Substitutions in a minibinder against a universal stress protein

The starting design was a 72-residue minibinder modelled against a universal stress protein from Alphaproteobacteria. All structures and binding effects described here were computed, not measured.

Target sequence: MPQSLRKYLVIADDTPECRVAAHVAARRAKHSDKGRVVLLAVIEPTNFHHWLGVNDEISRDERKRREALLEELTEIVATEIEPPAECLVREGEVRGEIRRLINEDPEVKVLVLGASTGRKGPGPLISALARSNFAFADRHIPVLVVPGDLTPELIHQLA

Starting design: DKIEKIYDFTIPLKAIIKDKEYGIIHFIVKIYPTEDGLEVYLKIKNGEIIRVRADKKDSEKLIKAIIKYLKR

Co-folded model of the target and the binder:
């Protein structure tokens, strides 16, 4: 039987801390046996295009922006490991889509999150997950939280 | 990774983080949810790993405190 992969899951958004999270995930995957990176972008429904029933142009623009982001993050991952990142774009509520992916893919072993280091707190996703005691899926996996202001030098030292 | 120091959450987080030997904390936080709460591992710049445990009622407070130190 083939050995299972060890997938590091990153939630892709357009933040500096997400880029740090992708880099750290790639470093950790590099040092893991059969390590891989999964990049998940979640498009949450907006009230506007649901209200009007006219959503094709807005949805295409949103998906296009997510795909461009995933391409950028894939290039970050490629600086550390040769296997390309697995890229996913899903529509739904972000925590629910994280739960669904973890429950569906037993090879997802670690969730990697970048924390904002600004005055507004670590970011809404981390805050929401902390309120649920990081118990958001049927199986528990570790969550790796990284400061969003880590330099590449520190990433190489710490990851 | 090796665990060199282990703290319970009953030890003030301030005392753990203000240890002069750790200086400014540049760390990666690994969070293990457990049946009763959280186990949190802090990897700091010198390679040392600090373990902190919290039960469910204190988990959010612990994470908020750790993340506050990331805001440096």

The binder's first strand paired with a target strand through backbone hydrogen bonds, from V29 to target V145 and from I31 to target V143. Binder I28 rested against target L144, V146, L158 and A159, while the binder's second helix lay along target P122, A130, R131, N133 and F134.

Below, residues numbered above 100 belong to the target, and the rest belong to the binder unless stated otherwise. Each variant was built on and compared with the reference, the best design up to that point.

1. I28D was predicted to bind far worse. The isoleucine had nestled among L144, V146, L158 and A159, and without it the model could not place the binder reliably. Aspartate probably failed because a charge is costly to bury among nonpolar side chains.

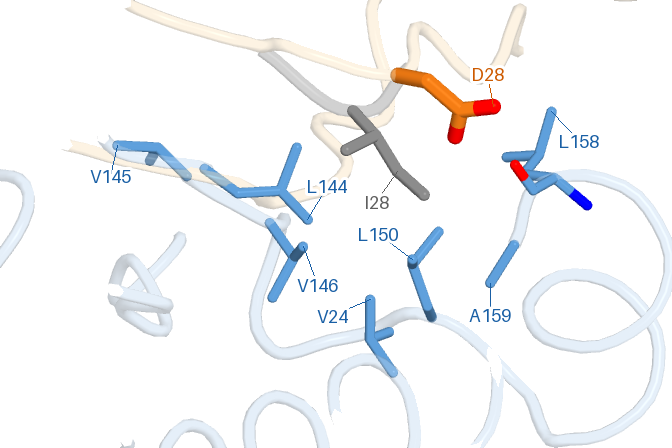
I28D overlaid on the reference pose near target L144, V146 and L158, with the old side chain gray, the new one orange and the target blue. These views use one predicted model apiece and draw its polar contacts as dashes; a bond that most other predictions lack is treated as absent in the text.

2. With I28E, K30H, K56E and E60K, predicted affinity fell sharply. No dependable pose remained to show what replaced the contacts of I28, K30 (with P142) and E60 (with R131). Another acid at position 28 was a likely cause, though the four substitutions could not be separated.

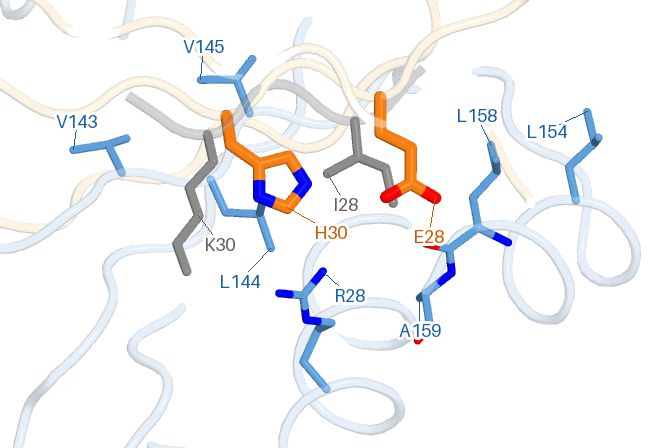
I28E and K30H overlaid on the reference pose near target R28, L144 and L158.

3. I31T ranked lower. Besides pairing its backbone with V143, I31 had leaned on F134 and V143 with its side chain. The variant's placement was uncertain, but the smaller, more polar threonine presumably covered this hydrophobic surface less well.

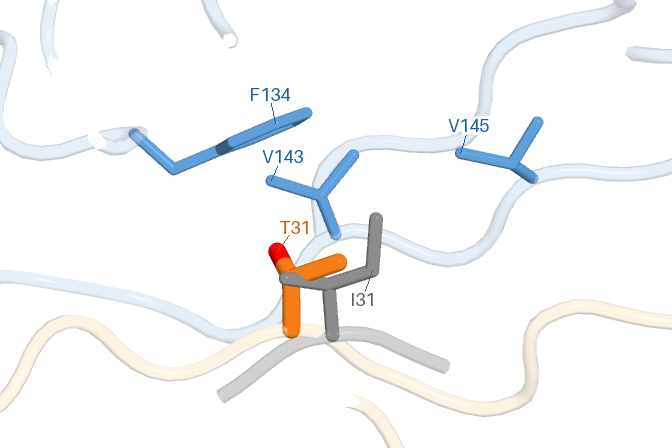
I31T with target F134, V143 and V145.

4. E60Q greatly increased predicted affinity and became the reference. Glutamate had simply lain against R131, whereas glutamine hydrogen-bonded to N133 and the backbone of A130. An amide can donate hydrogen bonds and a carboxylate cannot, which plausibly explained the gain. Elsewhere, H26 reached L150 and P33 reached A135, while I31 lost its side-chain contact with V143.

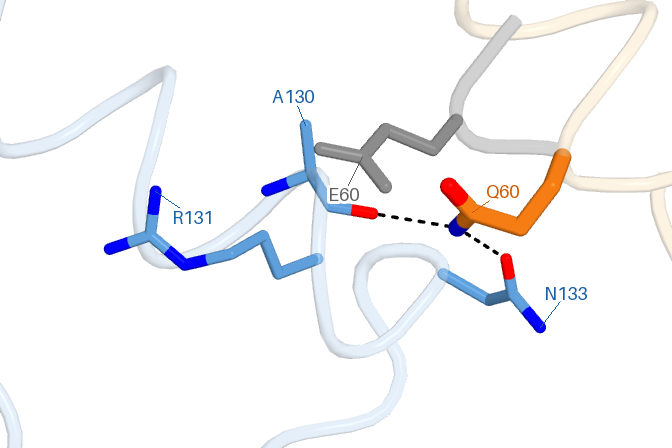
E60Q with target A130, R131 and N133.

5. K30T was predicted to improve binding and was carried forward. Lysine had touched P142 and L144 but held its positive charge near target R28. Threonine only grazed the target strand, so the benefit probably came from relieving repulsion, perhaps helped by threonine's preference for strands.

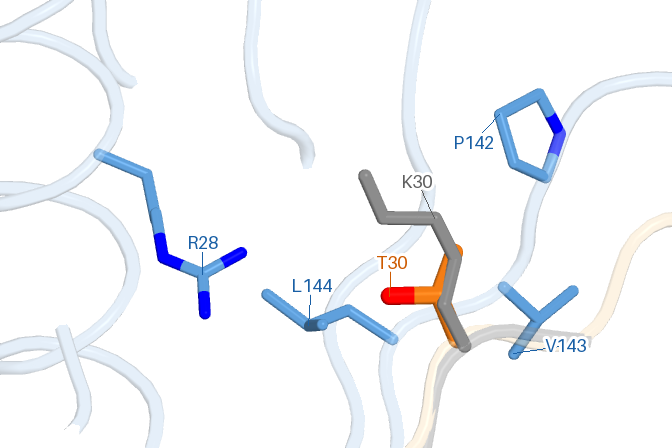
K30T with target R28, P142, V143 and L144.

6. The combination Y32H, K43P, I67D and K71S ranked far lower. H32 still met P142 and S71 touched G121, but P43 gave up the lysine's contact with L158, and D67 put a charge against nonpolar P122. L70 also came away from A115 and P147. Proline within a strand and the poorly placed acid were both plausible causes.

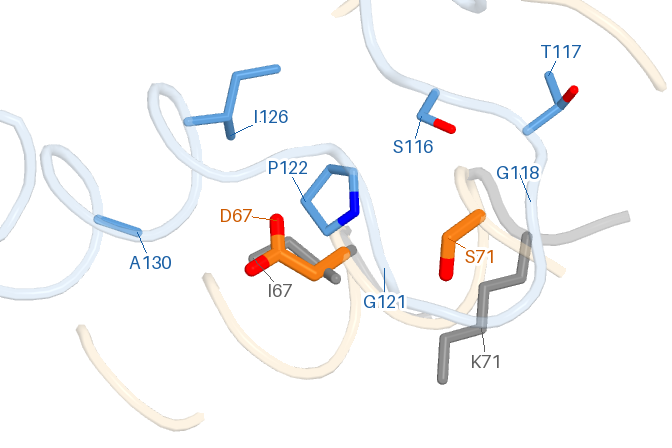
K71S and I67D near target T117, G121, P122 and I126.

7. I28H made binding much less likely, by the model. In the reference, I28 contacted L144, L150, L158 and target V24, while the histidine variant had no trustworthy pose. The site thus appeared to reject a polar ring as well as an acid.

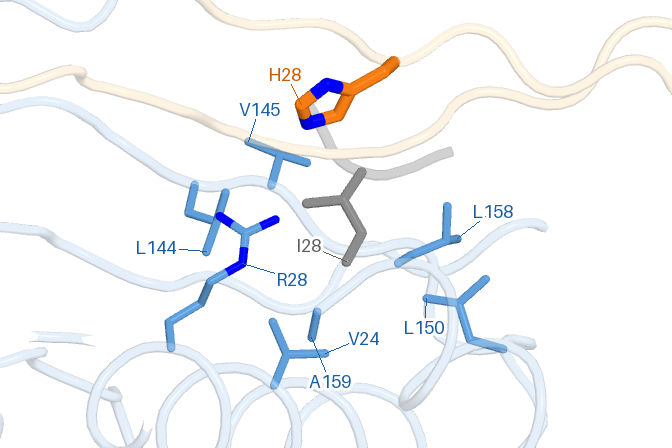
I28H overlaid on the reference pose near target V24, L144, L150 and L158.

8. I44K left predicted affinity about the same and was not kept. Both side chains only brushed L158, suggesting that this position contributed little to the interface.

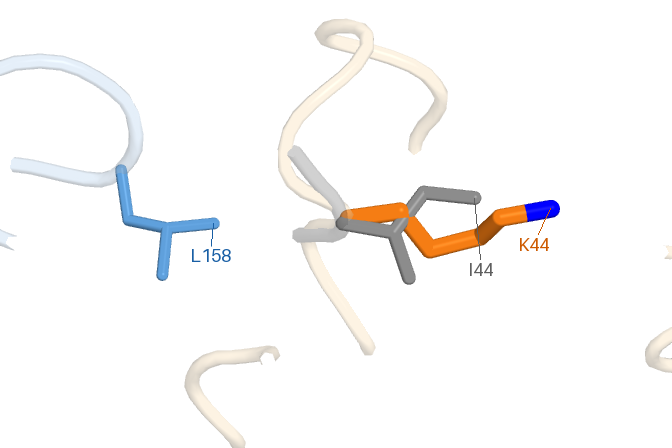
I44K beside target L158.

9. Together, T10L, K45S, I63L and K71F were predicted to bind better, giving a new reference. K71 had skimmed the T117–R119 loop, whereas F71 settled against A115, P122, V145 and P147, a nonpolar patch suited to an aromatic ring, partly taking over from L70. Position 45 traded contact with L154 for a backbone hydrogen bond to Q157. L63 kept the isoleucine's partners, and position 10 stayed off the target. F71 offered an appealing explanation, but it was not tested alone.

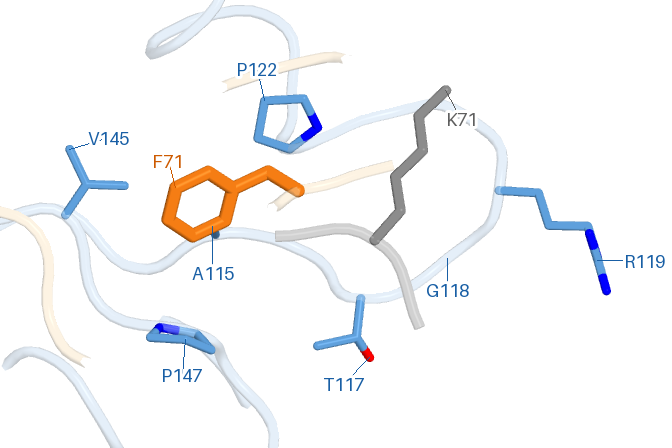
K71F with target A115, the T117–R119 loop, P122, V145 and P147.

10. L38E was predicted to impair binding severely. Leucine had rested on N133, which glutamate scarcely reached. P33 also lost F134 and A135, and Q60 lost its hydrogen bond to A130, suggesting that the leucine helped seat neighbouring parts of the binder.

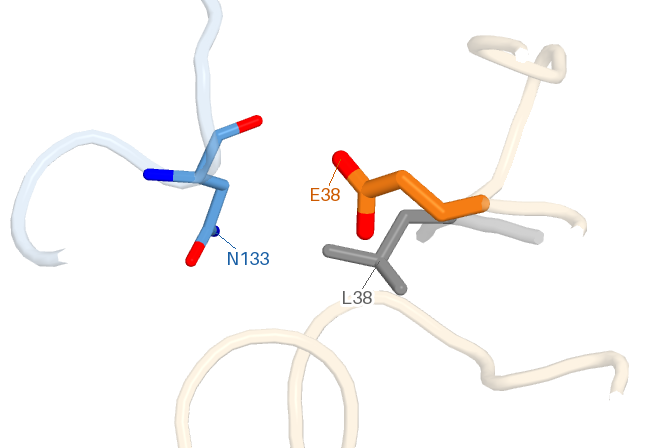
L38E beside target N133.

11. A variant carrying F27L, Q60R, L63F and R72S ranked about level with the reference, which stayed in place. R60, also a hydrogen-bond donor, preserved the bonds to the A130 and R131 backbone, and the larger F63 extended to I126 and L129. However, L27 made weaker contact with P147, and I28 lost L150 and target V24. Position 72 remained peripheral. Gains and losses may have cancelled.

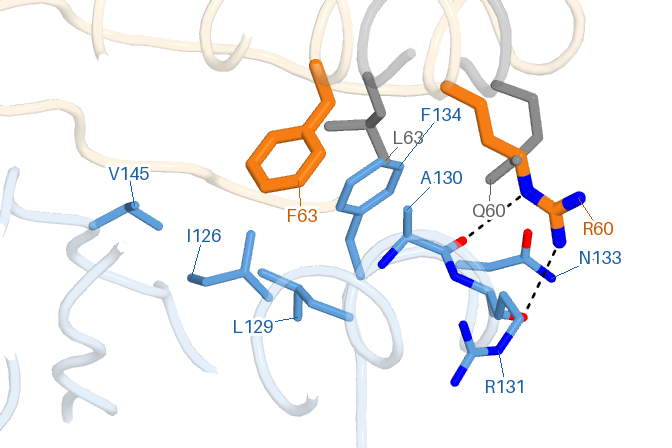
L63F and Q60R with target I126, L129, A130, R131 and F134.

12. K20Y had no clear effect on predicted binding and was set aside. Neither residue at this site in the first helix made lasting contact with the target.

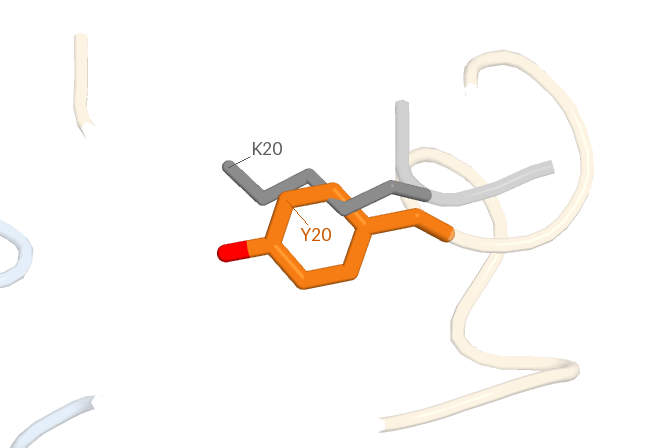
K20Y, with no target residue close enough to be drawn.

13. Predicted affinity held steady with V29L, so valine was retained. Leucine kept the backbone hydrogen bond to V145 and added side-chain contact with it. The position seemed to contribute mainly through its backbone.

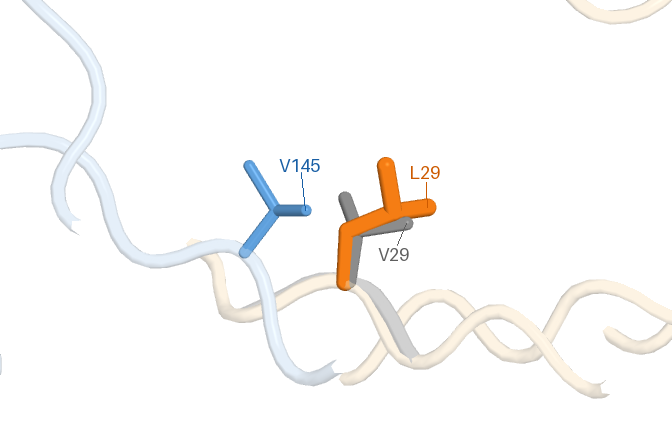
V29L beside target V145.

14. E35D was predicted to bind about as well as the reference and was not adopted. The shorter aspartate hydrogen-bonded to H140, which glutamate had hardly touched. A bond from a loop may gain little when water can satisfy the same groups.

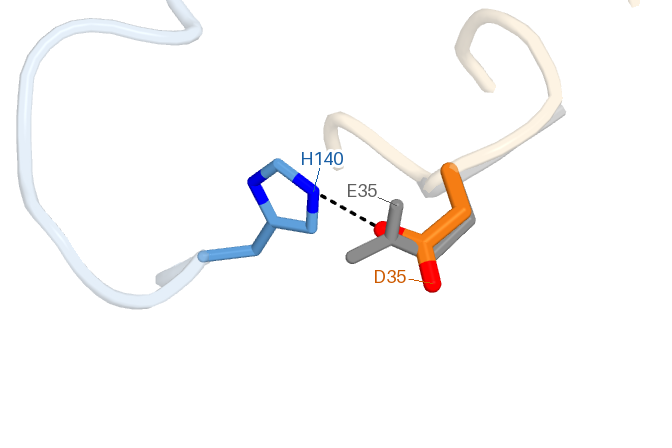
E35D beside target H140.

15. R72N did not noticeably change the ranking or displace the reference. Both arginine and asparagine at the binder's C-terminus hovered near the target loop around G118 and R119 without engaging it firmly.

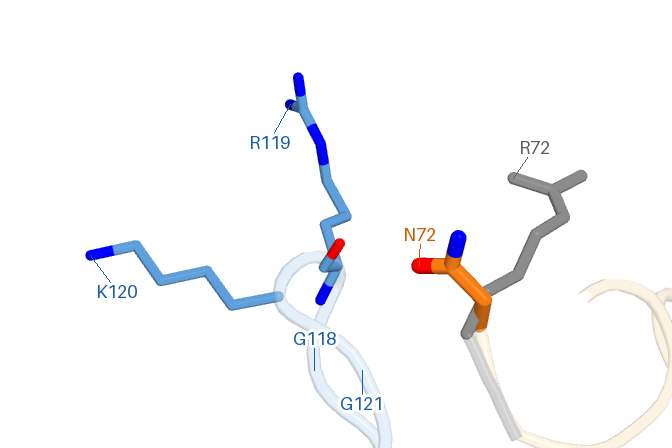
R72N near target G118, R119, K120 and G121.

16. K43E, S45K, Q60E and F71K together caused a large decrease in predicted affinity. E60 lost the glutamine's hydrogen bonds, K45 lost the bond to Q157, and K71 touched G121 instead of the nonpolar patch. Position 43 let go of L158. New salt bridges, from E43 to target R28 and from R72 to D149, did not compensate. The result agreed with variant 4, though position 60 could not take all the blame.

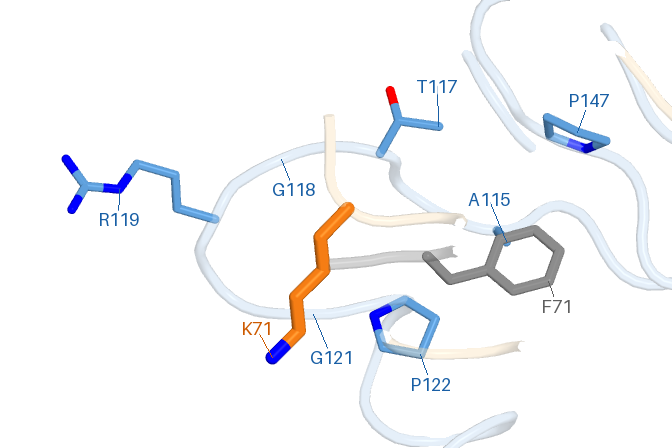
F71K with target A115, G121, P122 and P147.

17. F27L, V29A, T30L and Q60R in combination were predicted to bind much worse. A29 maintained the strand pairing and L30 added contact with P142, but L27 barely met P147, and R60 made none of the glutamine's hydrogen bonds. Since F27L and Q60R had been tolerated in variant 11, the cause might have been the weaker strand-forming residues at 29 and 30, or the absence of F63.

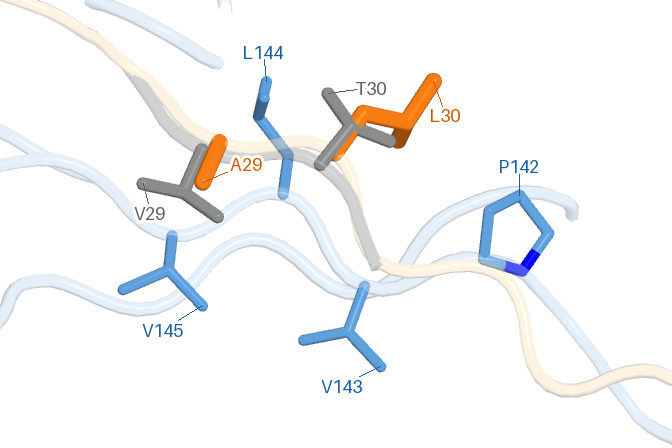
T30L and V29A along target P142, V143, L144 and V145.

18. L63V left predicted binding essentially unchanged, and leucine stayed. The smaller valine still reached A130, N133 and F134, suggesting that this site accepted hydrophobic side chains of different sizes.

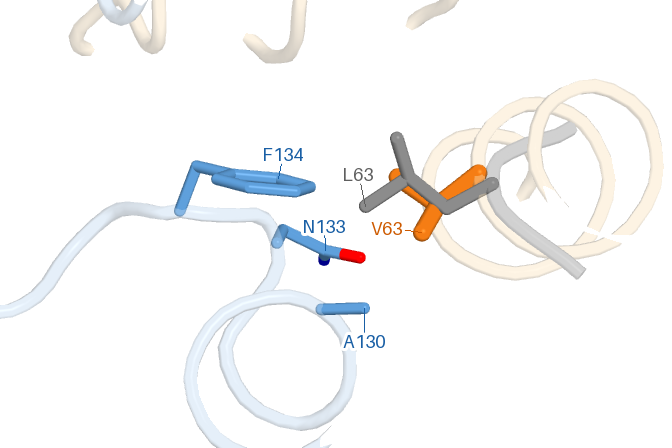
L63V with target A130, N133 and F134.

The best design overall was variant 9, which carried T10L, K30T, K45S, E60Q, I63L and K71F. It ranked far above the starting design, and its interface was modelled with confidence.

Final design: DKIEKIYDFLIPLKAIIKDKEYGIIHFIVTIYPTEDGLEVYLKISNGEIIRVRADKKDSQKLLKAIIKYLFR

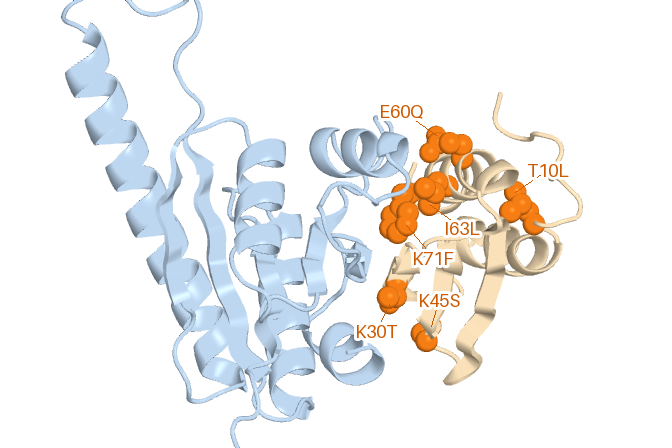
The whole final complex, with the target pale blue, the binder pale orange and the side chains that differ from the start as orange spheres.

Against this target, the predictions favored a binder strand paired with V143 and V145 through positions 31 and 29, and anchored by hydrophobic side chains. Isoleucine suited both position 28, among the nonpolar residues around L158, and position 31, against F134, with leucine nearby at 38. Neutral threonine was preferred to lysine at position 30, near target R28.

On the second helix, the predictions favored a hydrogen-bond donor at 60, most clearly glutamine, to meet the backbone of A130 and R131. Position 63 accommodated several hydrophobic residues. Phenylalanine at 71, against P122 and P147, and serine at 45, beside Q157, were supported only as part of a group. Positions 20, 35, 44 and 72 were indifferent to the substitutions tried.

The changes to avoid, by the model, were charged or polar residues at 28, threonine at 31, and glutamate at 38 or 60. Proline at 43 and aspartate at 67 were also suspect, though neither was tested alone.